Biochemist: The target is subunit E of an NAD(P)H-dependent oxidoreductase from an unclassified Elusimicrobium, possibly just one domain of it. The binder is a 63-residue minibinder with two helices.

Target sequence: MTDKFAPAAKILKDHNYDSSKLIPILQKVQDEYKYLPEDIMRFIANELDISPAKVFGVATFFAHFAITPKGKHIIKVCNGTACHVKGSSFVINTVKDKLKLKDGQDTTEDMMFTLECVSCLGACGLAPVMVMDDVVHGQITPAKAVEIIDEVIASEAKNAD

Starting binder: SFNRYRRIERFRRRMRRETRPEVMRIIREGKRNGLSELEIEEKILVVVENYVDKNVEELESIF

A model of the two together, with the target as the first chain:
Amino acid sequence: MTDKFAPAAKILKDHNYDSSKLIPILQKVQDEYKYLPEDIMRFIANELDISPAKVFGVATFFAHFAITPKGKHIIKVCNGTACHVKGSSFVINTVKDKLKLKDGQDTTEDMMFTLECVSCLGACGLAPVMVMDDVVHGQITPAKAVEIIDEVIASEAKNAD
Amino acid sequence: SFNRYRRIERFRRRMRRETRPEVMRIIREGKRNGLSELEIEEKILVVVENYVDKNVEELESIF
Repeated sequence: MTDKFAPAAKILKDHNYDSSKLIPILQKVQDEYKYLPEDIMRFIANELDISPAKVFGVATFFAHFAITPKGKHIIKVCNGTACHVKGSSFVINTVKDKLKLKDGQDTTEDMMFTLECVSCLGACGLAPVMVMDDVVHGQITPAKAVEIIDEVIASEAKNAD
Repeated sequence: SFNRYRRIERFRRRMRRETRPEVMRIIREGKRNGLSELEIEEKILVVVENYVDKNVEELESIF
């Protein structure tokens, strides 16, 4: 069976368990796990013989570290200038309202969705663009965005049965 | 939970605000003195660790 901690252990070994390399260690760990899970951060702290709070603080300080878990389904909406002119902010607000996301919250309470507002999705000619789990939806309207979310919710309800 | 995400973001904003003068001083002096980005990063890490030491209880309560 796969050991959840084995990738982190290899990364620590590759860095000679050097606590002065904490930032590059955390970057490699995030590349592997897609974010920094609490239990992985505690494991790193134990192996480096430093306080878990030091690992938490470093991971919190640097903005490129993701310390909150990602939802099962990832919604990306372009928030670049070209997309803004074509109404992406209205799509973003509708998605936030649909998912009941408060200010500063990007993941739903049930851990089903994460909304990421990105500056460029590489498809600006199709603006406004929403990507649901790597499926691109160009010229997206608020109504269509809600439909796509409802389809995913319905699919997950079937799987829960 | 929802409150955990808000507490993390609030703590991040406060830490960045309160350490900014020292962090900016380190960056400016490091660049002026020809330090590598790694050397500058190591100095910033010390500032962050010192801030963490003063706020251990709050950080541990969030996680």

Where does the binder sit?

Structural biologist: Mainly on the target helix running through A53, F56, G57, V58, T60 and F61, and the following loop with F62 and I67. The site also includes the stretch from S19 to P24, and E38, M41 and R42. All structures and outcomes here are computed rather than measured, with each effect inferred by comparing predicted interfaces.

Biochemist: The first round is F63→Q, at the binder's C-terminus. What happens?

Structural biologist: It is predicted to weaken binding. F63 rests against the target's M41 and F56, and with glutamine the binder has no reliable placement. A polar amide is probably a poor substitute for a ring on that greasy surface. The starting sequence remains the working design.

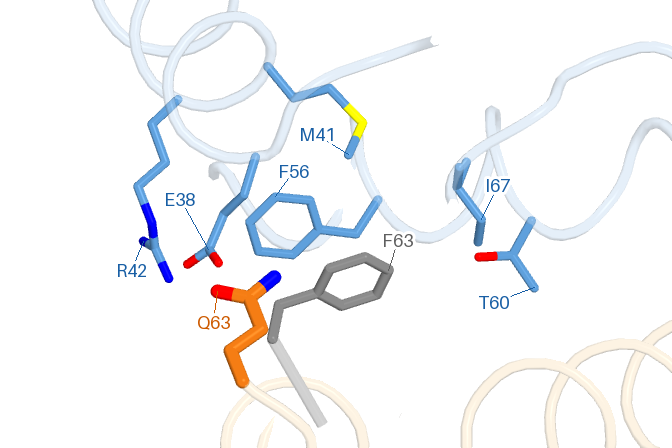
F63→Q overlaid on the earlier pose near target M41 and F56, with the old side chain gray, the new one orange and target residues blue. The close-ups each come from a single predicted structure, whose polar contacts are dashed; the text counts only contacts that most of the models share.

Biochemist: What about E60→D, in the binder's second helix?

Structural biologist: The replacement is predicted to be neutral and is not kept. Glutamate only grazes the target's S51 and A53, and aspartate grazes A53, so shortening the acid has little contact to disturb.

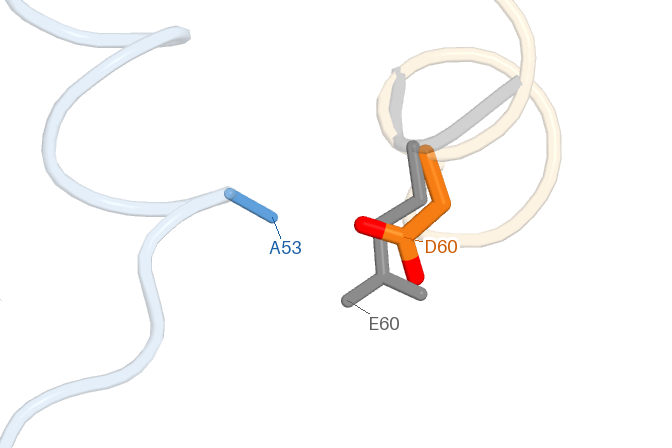
E60→D beside target A53.

Biochemist: And F11→K, in the first helix?

Structural biologist: That variant is a poorer predicted binder, so it is dropped. F11 makes only glancing contact with the target's T60, yet lysine leaves the pose uncertain. So faint a contact doesn't explain the loss.

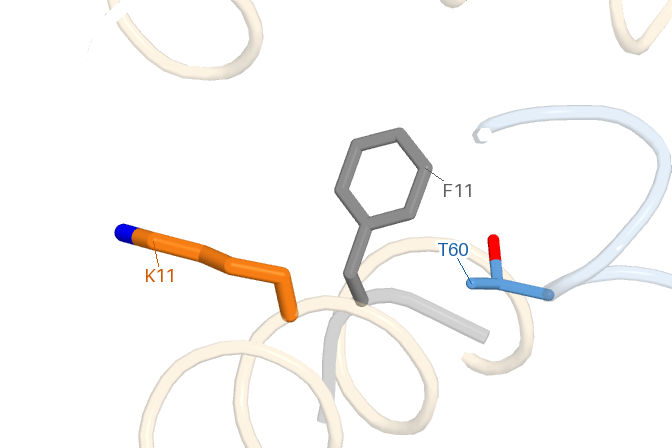
F11→K beside target T60.

Biochemist: Next come R12→Y and F63→V together.

Structural biologist: The pair is predicted to be severely damaging and is discarded. R12 lies against the target's T60, F63 against M41 and F56, and the variant has no dependable pose. Valine is hydrophobic but may be too short to cover what the ring covers, though the tyrosine could also be responsible.

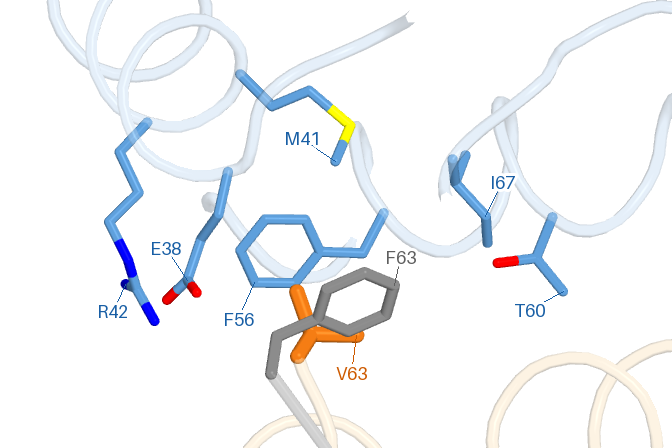
F63→V overlaid on the earlier pose near target M41, F56 and I67.

Biochemist: How do F2→L and L38→F fare?

Structural biologist: They are predicted to be tolerated, without a gain worth keeping. Binder position 2 moves from the target's E109 to K102, G104 and Q105, and the binder's R6 gains a hydrogen bond to the target's D103 backbone. L38 only brushes target K21, and phenylalanine there finds no consistent partner. These peripheral contacts seem interchangeable.

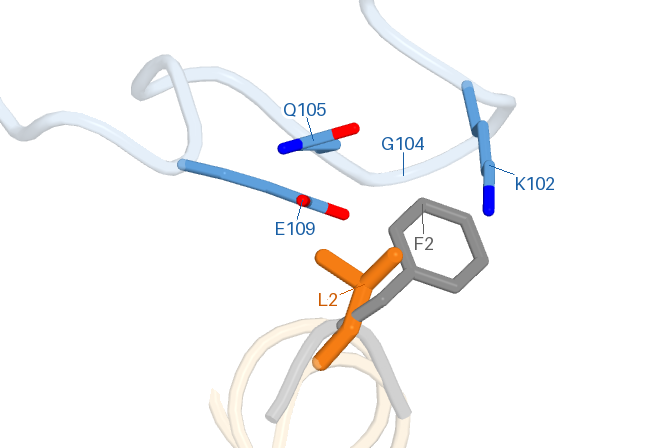
F2→L with target K102, G104, Q105 and E109.

Biochemist: Back at binder position 11, what does F11→E do?

Structural biologist: Predicted binding is essentially unchanged, and the working design stays. Glutamate loses the faint touch on target T60, the binder's M15 shifts from T60 to G57, and its R4 comes near the like-charged target R42. The ring is evidently dispensable. Lysine may differ because it adds positive charge to an arginine-rich helix, but the contacts don't establish that.

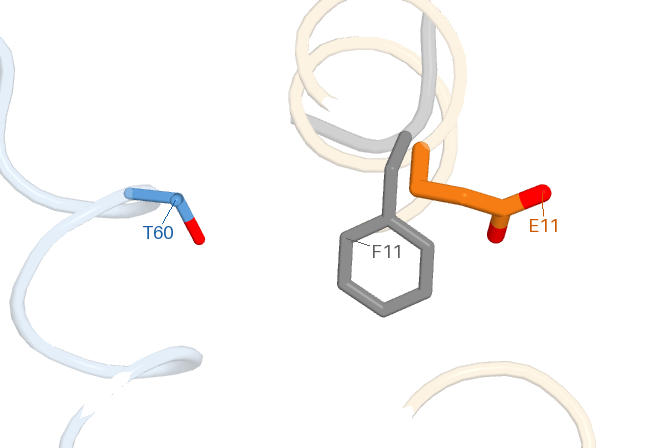
F11→E beside target T60.

Biochemist: Then L45→Q, in the second helix?

Structural biologist: This variant is predicted to bind far more tightly and becomes the working design. Leucine packs against the target's V58, whereas glutamine hydrogen-bonds to the backbone of target S19. The position lies between a hydrophobic helix face and a loop offering polar backbone groups. An amide can pair with those groups as leucine cannot, which plausibly fixes the binder's second helix in place.

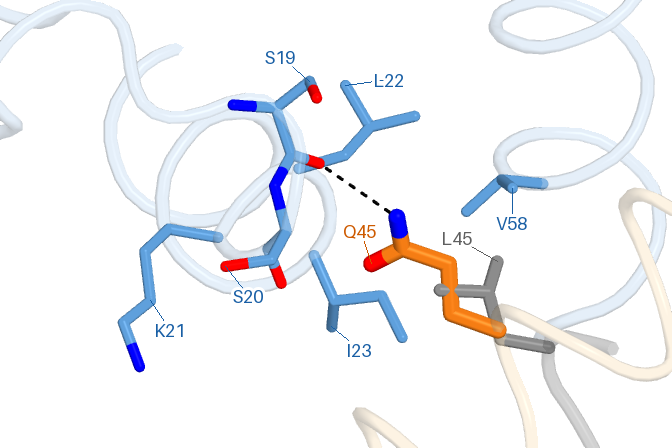
L45→Q with target S19, S20, L22 and V58.

Biochemist: On that background, what about R16→Y with V56→P?

Structural biologist: Together they are predicted to be neutral, and neither is adopted. Like arginine, tyrosine lies against the target's F61 and hydrogen-bonds to its backbone, suggesting that a long side chain with a donor at its tip can serve here. Proline, like valine, just skims target A53.

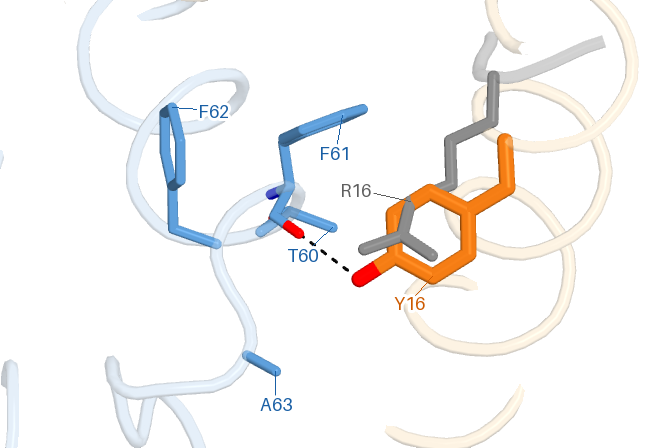
R16→Y with target T60, F61, F62 and A63.

Biochemist: The next round combines R12→K and E60→N.

Structural biologist: The combination is predicted to bind more weakly and is set aside. Lysine still packs on the target's T60, but asparagine only grazes target A53, which E60 packs against in the working design. The binder's L59 loses target F56, and its F63 loses target E38. New hydrogen bonds, from binder R16 to the target's T60 backbone and from the binder's F63 backbone to target R42, apparently don't compensate. Looser C-terminal packing may be the cause, but neither replacement is isolated.

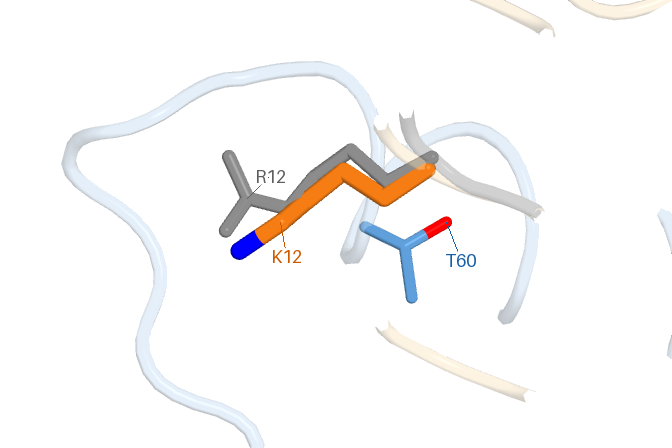
R12→K beside target T60.

Biochemist: And R4→K alone?

Structural biologist: It is predicted to be tolerated but no better, so arginine stays. Both residues form a salt bridge with the target's E38, which suggests that either positive group suits this acid.

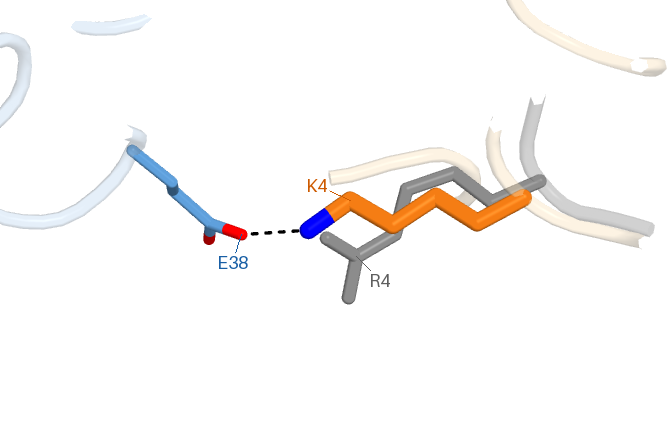
R4→K beside target E38.

Biochemist: What does V52→H do, in the second helix?

Structural biologist: It is predicted to be strongly deleterious and is rejected. Valine nestles against the target's A53 and K54, while the histidine variant has no trustworthy pose. The helices approach closely here, so a larger, more polar ring probably doesn't fit.

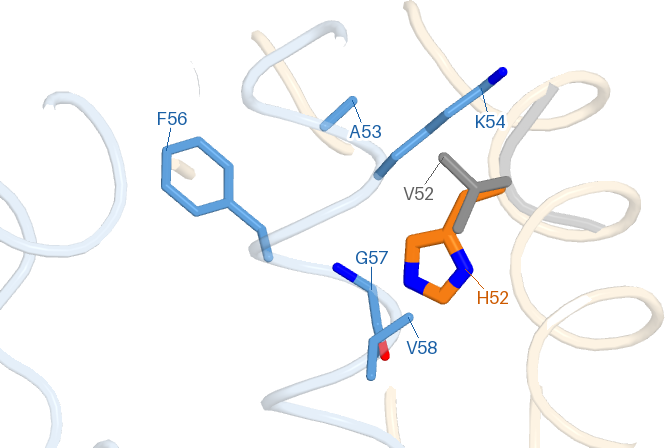
V52→H overlaid on the earlier pose near target A53, K54 and G57.

Biochemist: And F2→P, near the binder's N-terminus?

Structural biologist: Predicted binding hardly changes, and the working design stands. F2 by now only brushes the target's D103, and proline lies against target K102. With leucine also accepted earlier, this position seems undemanding.

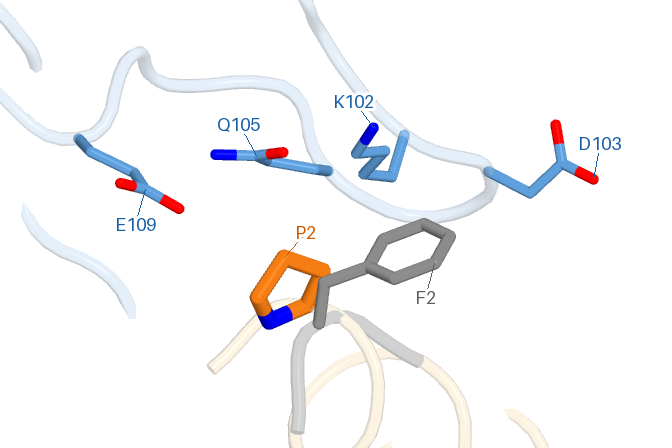
F2→P with target K102, D103, Q105 and E109.

Biochemist: What about E41→L with V48→I?

Structural biologist: The pair is predicted to strengthen binding, and both join Q45 in the working design. Leucine keeps the contact with the target's I23, offering it a hydrocarbon neighbour in place of an acid. Isoleucine retains target V58 and F61 and, being one carbon larger, also reaches F62. The binder's L38 and E42 now pack on target K21, and Q45 on S20, while its V23 loses F61 and its I44 loses F61 and F62. Better hydrophobic matching is a likely reason, though the credit can't be divided.

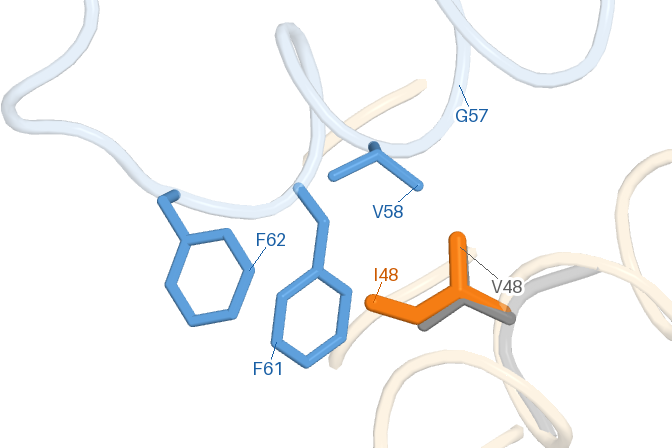
V48→I with target G57, V58, F61 and F62.

Biochemist: Next are S1→H and M15→V.

Structural biologist: The result is a much poorer predicted binder, and it is not kept. The backbone hydrogen bond between binder S1 and target G104 disappears. Methionine spans the target's T60 and F61, whereas valine reaches only F61. The binder's E49 also loses target K54 and its F63 loses I67, although its D53 gains a salt bridge with K54. Valine may be too short, and it favors helices less, but the histidine could contribute too.

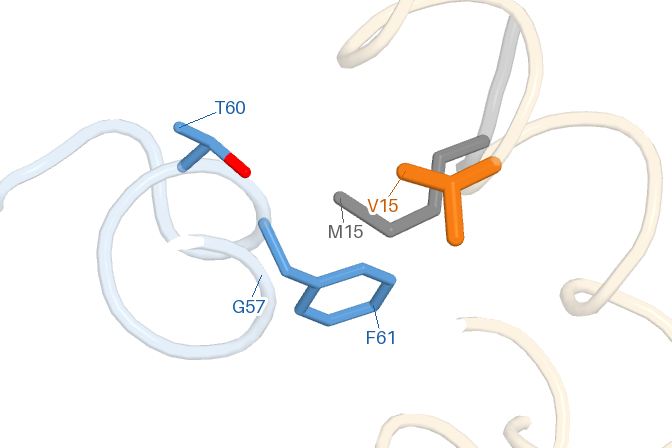
M15→V with target G57, T60 and F61.

Biochemist: How about R16→V with I48→Y?

Structural biologist: They are predicted to weaken binding greatly, so both are dropped. R16 packs on the target's F61 and hydrogen-bonds to its backbone, and I48 fits against V58, F61 and F62. The variant has no convincing placement. Valine's side chain cannot donate that bond, and tyrosine may overfill the space. Either could account for it.

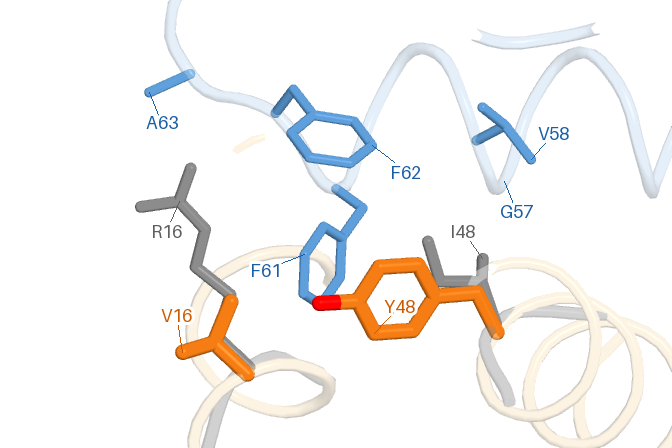
I48→Y and R16→V overlaid on the earlier pose near target V58, F61 and F62.

Biochemist: And I8→G with L59→Y?

Structural biologist: This variant is predicted to bind far more weakly and is discarded. Glycine gives up the packing of I8 on the target's I67, although binder Y5 moves onto it. Tyrosine keeps leucine's contacts with target A53 and F56 and adds hydrogen bonds to T60 and the G57 backbone. Yet the binder's M15 loses target T60, its E42 loses packing on K21, and its F63 loses I67. Glycine may loosen the first helix, or tyrosine may wedge the interface out of register.

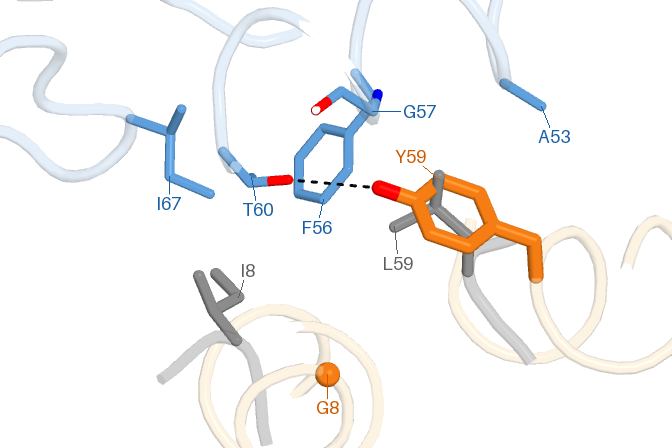
L59→Y and I8→G with target A53, F56, G57, T60 and I67.

Biochemist: What does M15→R do by itself?

Structural biologist: It is predicted to be highly damaging, so methionine stays. Arginine still touches the target's F61, but trades packing on T60 for hydrogen bonds to that residue and the G57 backbone. Despite some new contacts elsewhere, the binder's R16 loses packing on target F61, E42 on K21, and F63 on I67. Burying a charge probably costs more than the bonds repay. Taken with the valine variant, this suggests a need for both reach and nonpolar character.

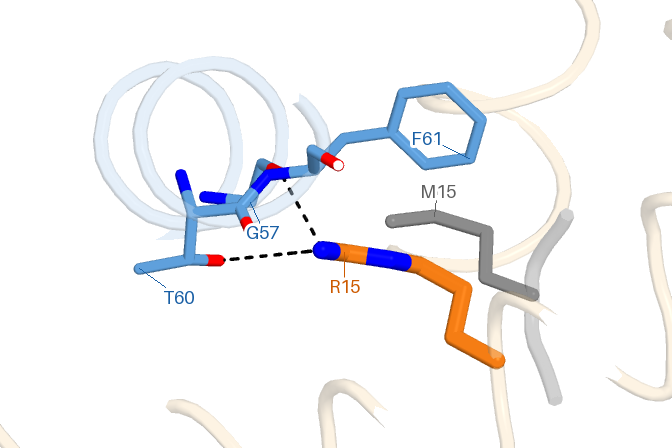
M15→R with target G57, T60 and F61.

Biochemist: And R4→N with I48→W?

Structural biologist: That pair is predicted to be strongly deleterious and is rejected, with no reliable pose emerging. Asparagine cannot form R4's salt bridge with target E38, and tryptophan is much bulkier than the isoleucine lying against target V58, F61 and F62. Both variants with an aromatic residue at 48 fare badly, consistent with crowding, but each carries a second replacement.

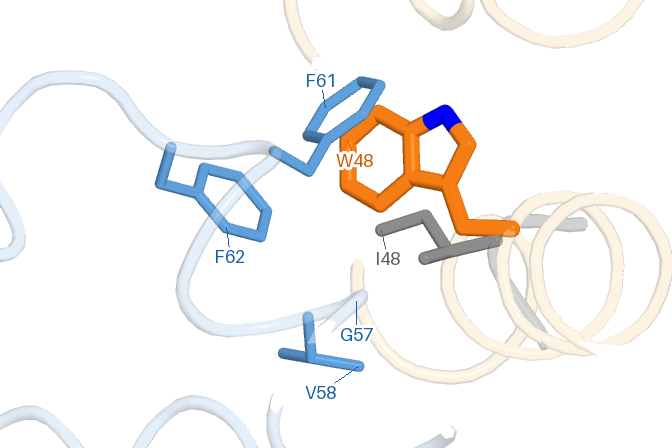
I48→W overlaid on the earlier pose near target G57, V58, F61 and F62.

Biochemist: Which design is best overall?

Structural biologist: The one carrying E41→L, L45→Q and V48→I. It is predicted to bind far more tightly than the start, with a confidently modelled interface in which Q45 hydrogen-bonds to the backbone of both target S19 and L22.

Final binder: SFNRYRRIERFRRRMRRETRPEVMRIIREGKRNGLSELEILEKIQVVIENYVDKNVEELESIF

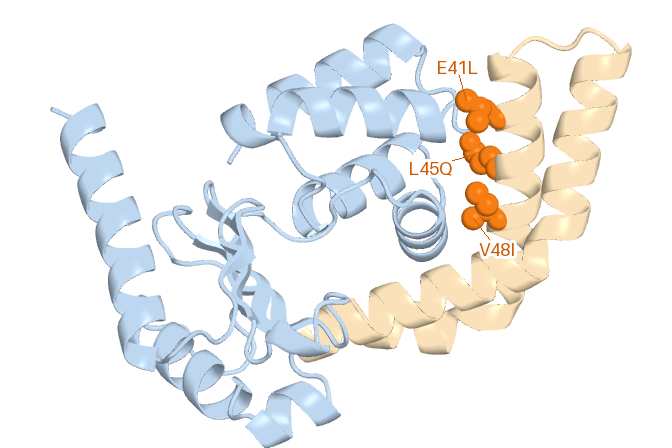
The final complex, with the target pale blue, the binder pale orange and the side chains that differ from the start as orange spheres.

Biochemist: So what does this target want from a binder?

Structural biologist: The predictions favor a closely fitted hydrophobic centre with polar anchors around it. The clearest gain comes from an amide at binder position 45, facing the backbone of the target's S19 loop. Leucine at 41 against target I23 and isoleucine at 48 against V58, F61 and F62 are favored as a pair. Position 52 appears to need a small nonpolar side chain, 15 a long nonpolar one across target T60 and F61, and 63 a large hydrophobic one near target F56. The best design also keeps I8 on target I67, L59 on F56 and R12 on T60, though none is changed alone.

At the rim, arginine or lysine at binder position 4 suits target E38, and arginine or tyrosine at 16 can bond to the target's F61 backbone. Position 2 is permissive. The predictions argue against a positive charge at 11 or 15, histidine at 52, glutamine at 63 and, less certainly, large rings at 48. They also give little reward to extra hydrogen bonds that come at the expense of the surrounding packing.